# Editing a minibinder against agmatine deiminase

The target is agmatine deiminase from the Terrabacteria group.

Target sequence: MYLGWFDDNPKKSASLKITEAIDAYMDRFKTRPNVVLVNEADCAEINGVKVRPEGYIRRNNFWVGWEDAARV

Starting minibinder: GSVVEFPYPEEEDGEREDRIAEEALRRAREELGIRSPVEIVMFFNSRGRPLGVAFYFENLPEDELERFAEAFERIRREVAEEMQ

In silico complex, binder last:
């Protein structure tokens, strides 16, 4: 399951928007996410979380989730 | 993967709409015999207001996705009336 977070505020950096989206996920689901799916224009580096661009994510949308990183 | 999005009406309770969407997803998959894995995405704006739901299907053919979207919208209305 993902939390989709929309923020089109032009005064916020992508890093801040992603951080706030992560905080919203943790507040709602009470667990730490490991991935945020973003538009390629909204990439940023966040410690402890993989930020991954996907073609199906529109600008200013952030999908916060948890993926099984142990997949082989 | 393919994504279909379903915004909530502005006047509706987002928690109620989430429950309706979950039941409608279950019924639509059962009606159409869809076994493909699905991820549920719950959308919010930066003030925490629920905006809608989307479904991400990893391996659903386009024609089945179109049938799913049509069935989901019909069933969502039916479930909403049942849950009044």
């Amino acid at each position: 399951m993902y939390l989709g977070w929309f923020d089109d505020n032009p005064k916020k950096s992508a890093s801040l928007k992603i951080t706030e989206a992560i905080d919203a996920y943790m507040d709602r689901f009470k667990t730490r996410p490991n991935v945020v799916l973003v538009n390629e224009a909204d990439c940023a580096e966040i410690n402890g979380v993989k930020v991954r661009p996907e073609g199906y994510i529109r600008r200013n949308n952030f999908w916060v989730g948890w993926e099984d990183a142990a997949r082989v | 993967g393919s994504v279909v999005e379903f915004p909530y009406p502005e006047e509706e309770d987002g928690e109620r709409e989430d429950r309706i969407a979950e039941e409608a997803l279950r019924r639509a998959r059962e009606e159409l015999g869809i076994r493909s894995p699905v991820e549920i995405v719950m959308f919010f704006n930066s003030r925490g207001r629920p905006l809608g739901v989307a479904f991400y299907f990893e391996n659903l053919p386009e024609d089945e996705l179109e049938r799913f979207a049509e069935a989901f919208e019909r069933i969502r209305r039916e479930v909403a009336e049942e849950m009044q």

Every structure here is predicted, and every binding outcome is computed from those structures rather than measured.

## 1. N45I

N45I is a predicted step back from the starting design. The binder's Asn45, on its second strand, only grazes the target's Trp5 and Phe6, yet with isoleucine the binder can no longer be placed reliably on the target. A branched, hydrophobic side chain may suit this spot poorly, and Asn45 stays.

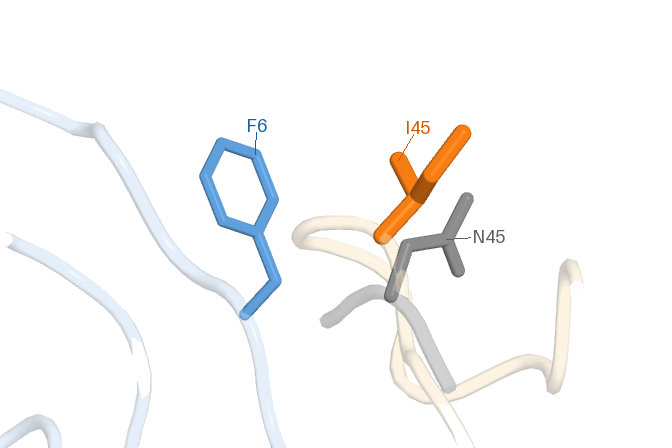
N45I beside the target's Phe6, with the old side chain in gray, the new one in orange and the target in blue. The close-ups each come from a single predicted structure, whose polar contacts are dashed; the discussion ignores those that don't recur across predictions.

## 2. F44Y

Checked computationally, F44Y looks like an upgrade. The binder's Phe44, on strand 2, rests against the target's Leu3, Trp5 and Arg28 and forms backbone hydrogen bonds with its Gly4 and Phe6. Tyrosine keeps all of this and adds a hydrogen bond to Arg28, a plausible source of the gain. The edit is carried forward.

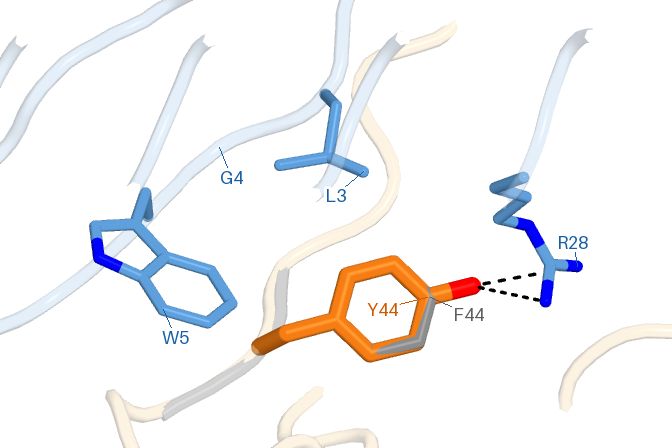
F44Y with the target's Leu3, Gly4, Trp5 and Arg28.

## 3. Y44L

With Y44L, the binder is expected to grip more loosely than the best design so far. No trustworthy bound arrangement emerges. Leucine is hydrophobic, but it probably cannot replace a flat aromatic ring against the target's Leu3, Trp5 and Arg28. Tyr44 stays.

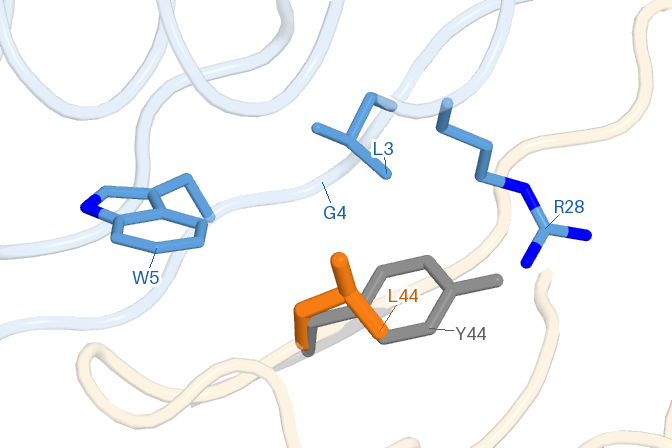
Y44L among the target's Leu3, Gly4, Trp5 and Arg28.

## 4. N45M

N45M comes out as a computed regression. Asparagine's light contact with the target's Trp5 and Phe6 gives way to a complex too uncertain to interpret. Flexible methionine loses out as branched isoleucine does, suggesting that bulk or hydrophobicity is the trouble. The edit is dropped.

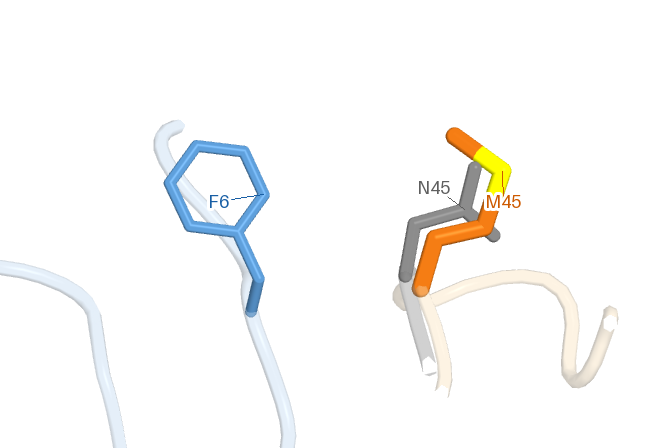
N45M next to the target's Phe6.

## 5. F43L

In the model, F43L looks like a large upgrade. Phe43, on the binder's strand 2, lies against the target's Gly4 and Trp63, whereas leucine just brushes Gly4. Nearby, the binder's Met42 gains contact with the target's Met1, and its Tyr44 stops packing against the target's Arg28.

These contacts do not readily explain so large a gain, though a smaller side chain may let the paired strands settle together. Leu43 joins Tyr44 in the best design so far.

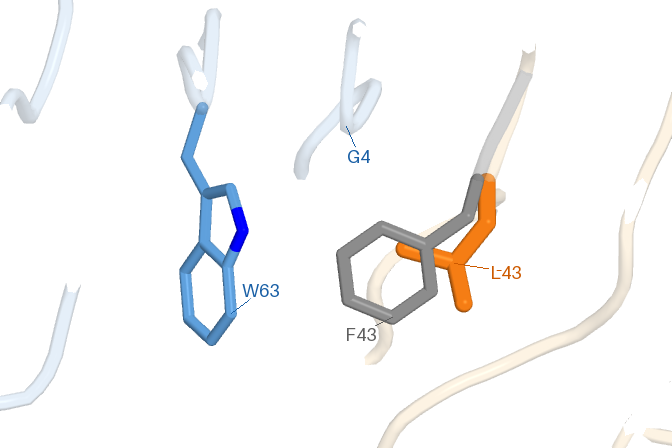
F43L with the target's Gly4 and Trp63.

## 6. V3W

Once V3W is made, the predicted grip is far looser. Val3, on the binder's first strand, nestles against the target's Tyr56 and Trp63. Tryptophan finds no lasting contact, and the binder's own Tyr56, on strand 3, loses the same two partners. The big ring seems to disrupt the whole patch, so Val3 stays.

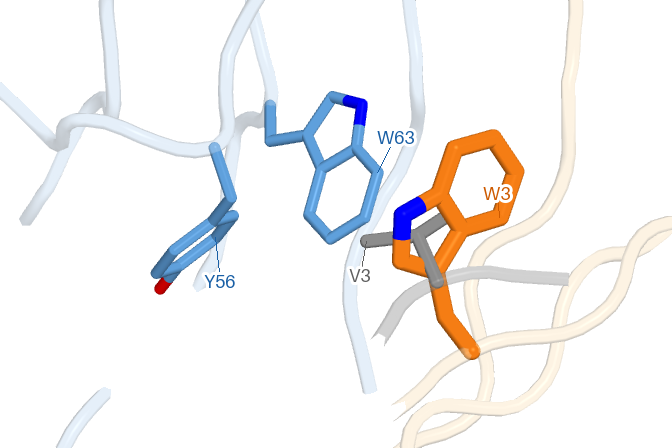
V3W with the target's Tyr56 and Trp63.

## 7. M42A

M42A brings no real predicted change from the best design so far. Alanine gives up methionine's contact with the target's Met1 but keeps strand 2's backbone hydrogen bonds to the target's Tyr2 and Gly4. The long side chain appears dispensable, though with nothing gained the edit is set aside.

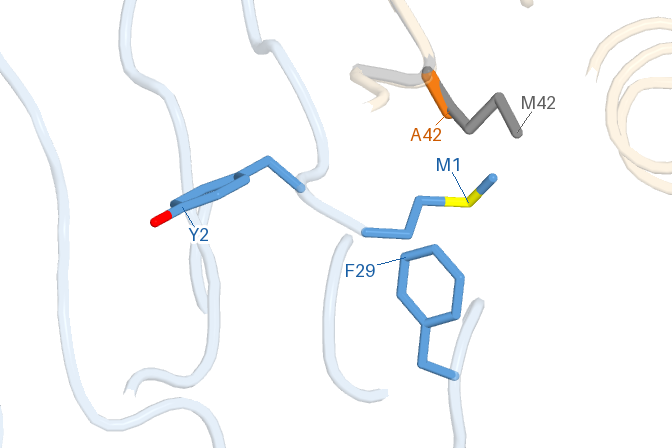
M42A near the target's Met1, Tyr2 and Phe29.

## 8. S46E

Checked in silico, S46E looks like a severe downgrade. The binder's Ser46, in the loop after strand 2, touches the target's Trp5 and Asp7 and forms a backbone hydrogen bond with its Phe6. Glutamate preserves these contacts, and the binder's Tyr44 even regains packing against the target's Arg28. The cost may come from putting a larger, negative side chain beside the negative Asp7. Serine is kept.

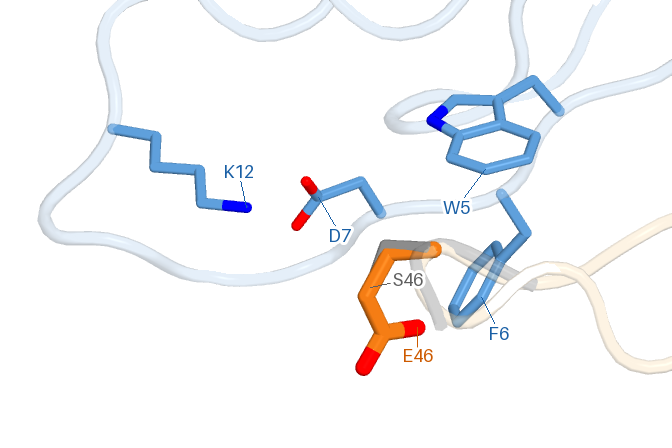
S46E with the target's Trp5, Phe6, Asp7 and Lys12.

## 9. I40P

With I40P, the binder is predicted to hold on far more weakly. Its Ile40, on strand 2, pairs backbone to backbone with the target's Tyr2. Proline retains hydrogen bonding there and adds contact with the target's Met1, so the contacts alone do not account for the loss. Its rigid ring and missing amide hydrogen probably suit a strand badly. Ile40 stays.

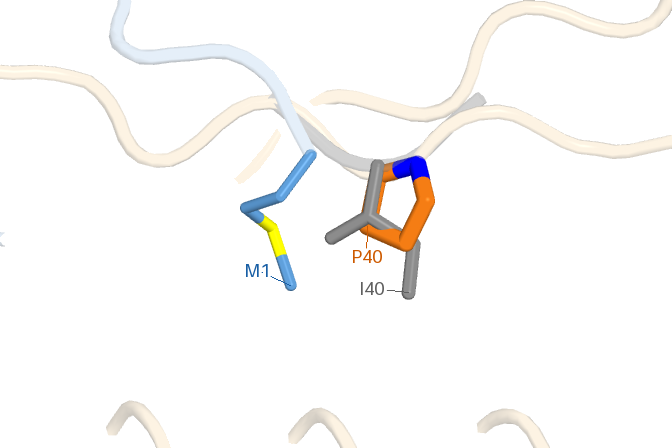
I40P beside the target's Met1.

## 10. E12V

E12V is a computed improvement on the best design so far. Neither glutamate nor valine makes a persistent contact with the target from this binder loop, so the interface offers no explanation. An indirect effect on loop shape or overall charge is possible. Val12 is carried forward with Leu43 and Tyr44.

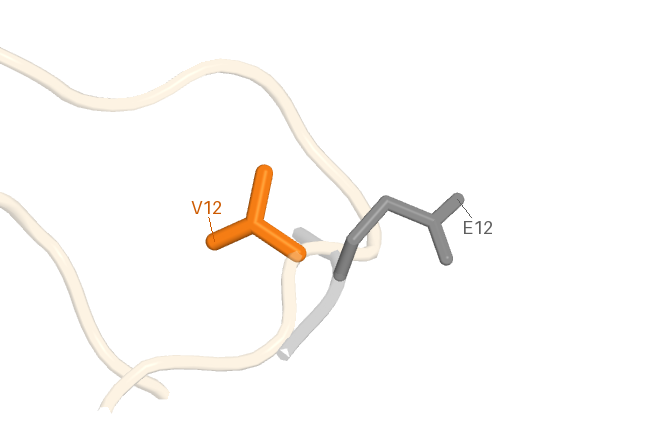
E12V, with no target residue close enough to draw.

## 11. V3F

Modelling marks V3F as a downgrade. Phenylalanine loses valine's hold on the target's Tyr56 and Trp63. The salt bridge from the binder's Glu5 to the target's Arg58 also goes, as does the hydrogen bond from the binder's Glu39 to the backbone of the target's Met1. As with tryptophan, the ring is probably too large, and Val3 remains.

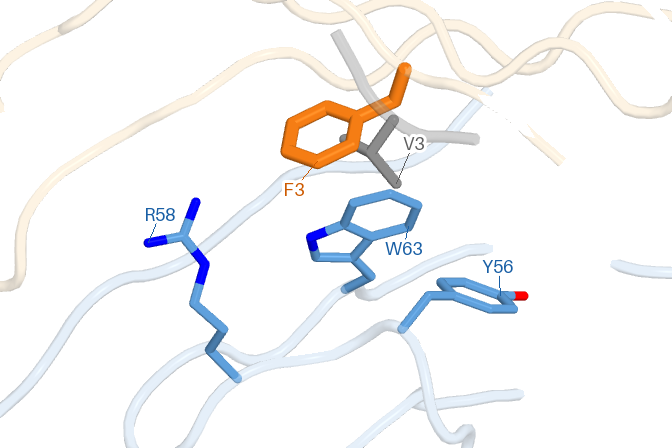
V3F with the target's Tyr56, Arg58 and Trp63.

## 12. M42H

Once M42H is made, the binder is expected to grip more tightly. Histidine keeps the contact with the target's Met1 and the backbone bonds to its Tyr2 and Gly4. The binder's Ile40 now also leans on Met1, while its Tyr44 loses the hydrogen bond to the target's Arg28, which is evidently not essential.

Since alanine matches methionine here, the gain may reflect a small repositioning around histidine's ring rather than size alone. His42 is carried forward.

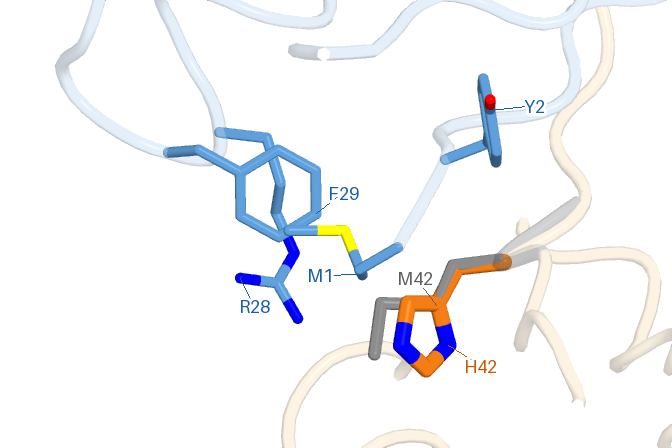
M42H among the target's Met1, Tyr2, Arg28 and Phe29.

## 13. N45S

N45S is predicted to be about level with the best design so far. Serine skims the target's Trp5 and Phe6 just as asparagine does. Set against isoleucine and methionine, this suggests that the position prefers a small polar residue. Asn45 is retained.

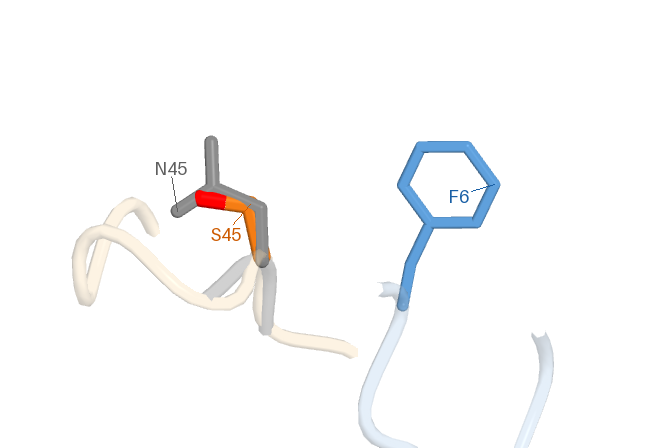
N45S beside the target's Phe6.

## 14. E39Y

By computation, E39Y looks like a downgrade. The binder's Glu39, on strand 2, lies against the target's Tyr2 and hydrogen-bonds to the backbone of its Met1. Tyrosine still meets Tyr2 but trades that bond for one to the target's Arg71. The original bond may be better at pinning this end of the strand pair, and Glu39 stays.

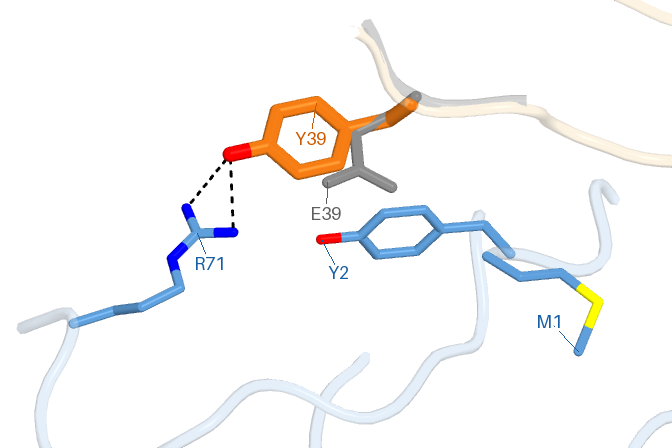
E39Y with the target's Met1, Tyr2 and Arg71.

## 15. S46P

With S46P, the modelled grip is far looser than that of the best design so far. Proline still touches the target's Trp5 and Asp7, but the backbone bond to its Phe6 disappears, probably because proline has no amide hydrogen to donate. Added packing between the binder's Leu43 and the target's Gly4 does not compensate, and the edit is dropped.

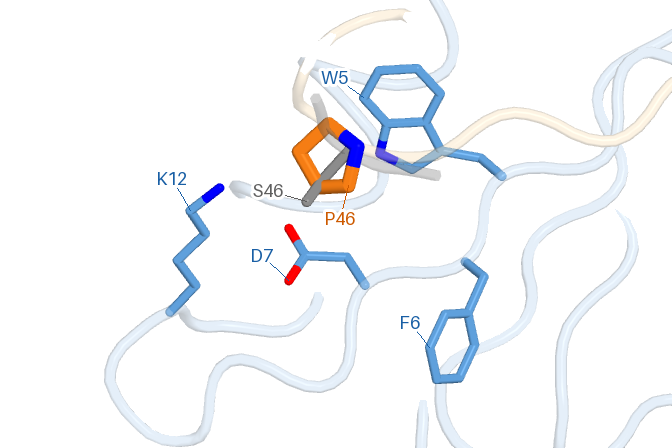
S46P near the target's Trp5, Phe6, Asp7 and Lys12.

## 16. Y44K

Y44K is a large predicted regression. Lysine keeps the backbone pairing and the contacts with the target's Leu3 and Trp5, but it brings a positive charge close to the target's Arg28. The binder's Glu15, on its first helix, loses contact with that arginine, and the binder's Tyr56 parts from the target's Trp63. Repulsion likely compounds the loss of the ring, so Tyr44 stays.

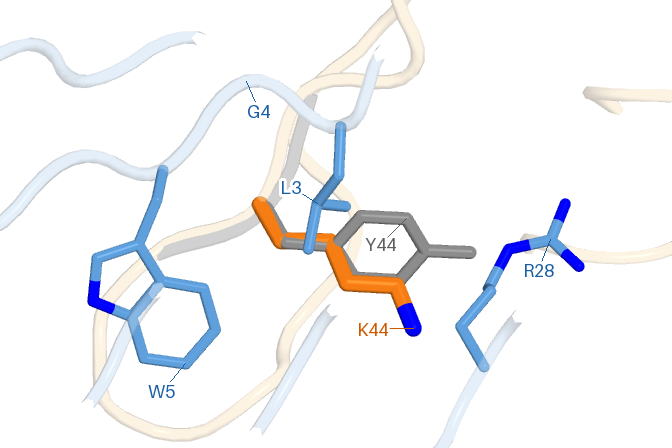
Y44K with the target's Leu3, Gly4, Trp5 and Arg28.

## 17. S46T

Checked computationally, S46T looks like a step down. Threonine keeps a hydroxyl group and the contacts with the target's Trp5 and Asp7, yet loses the backbone bond to its Phe6. The extra methyl group may push the loop out of line. Ser46 stays.

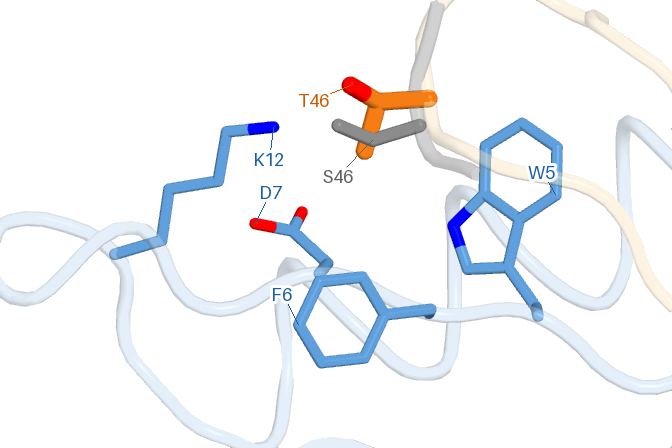
S46T beside the target's Trp5, Phe6, Asp7 and Lys12.

## The best design overall

Design 12, carrying E12V+M42H+F43L+F44Y, comes out on top. It is predicted to bind far better than the start, and its interface is modelled with confidence.

Its sequence: GSVVEFPYPEEVDGEREDRIAEEALRRAREELGIRSPVEIVHLYNSRGRPLGVAFYFENLPEDELERFAEAFERIRREVAEEMQ

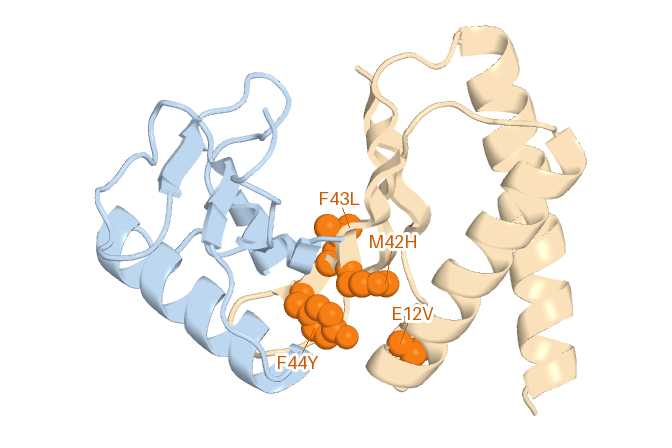
The whole complex, with the target in pale blue, the binder in pale orange and side chains that differ from the start as orange spheres.

## What this target wants from a binder

The predictions favor a binder that pairs a strand with the target's Tyr2, Gly4 and Phe6, using the backbone of binder positions 40, 42, 44 and 46. Along this stretch they prefer histidine at 42, leucine over phenylalanine at 43, and an aromatic ring at 44, ideally tyrosine, against the target's Leu3 and Trp5. A small polar residue suits 45, and serine suits 46.

Around the strand, they favor glutamate at 39 to reach the backbone of the target's Met1, and a compact valine at 3 that shares the target's Tyr56 and Trp63 with the binder's Tyr56. The binder's Glu15 and Asp18 meet the target's Arg28, the latter through a salt bridge, though neither is varied here. Valine at 12 is preferred for reasons the contacts leave open.

The predictions disfavor proline at 40 or 46, large rings at 3, tyrosine at 39, bulky hydrophobic residues at 45 and even modest extra bulk at 46. They also argue against placing like charges beside the target's Asp7 or Arg28.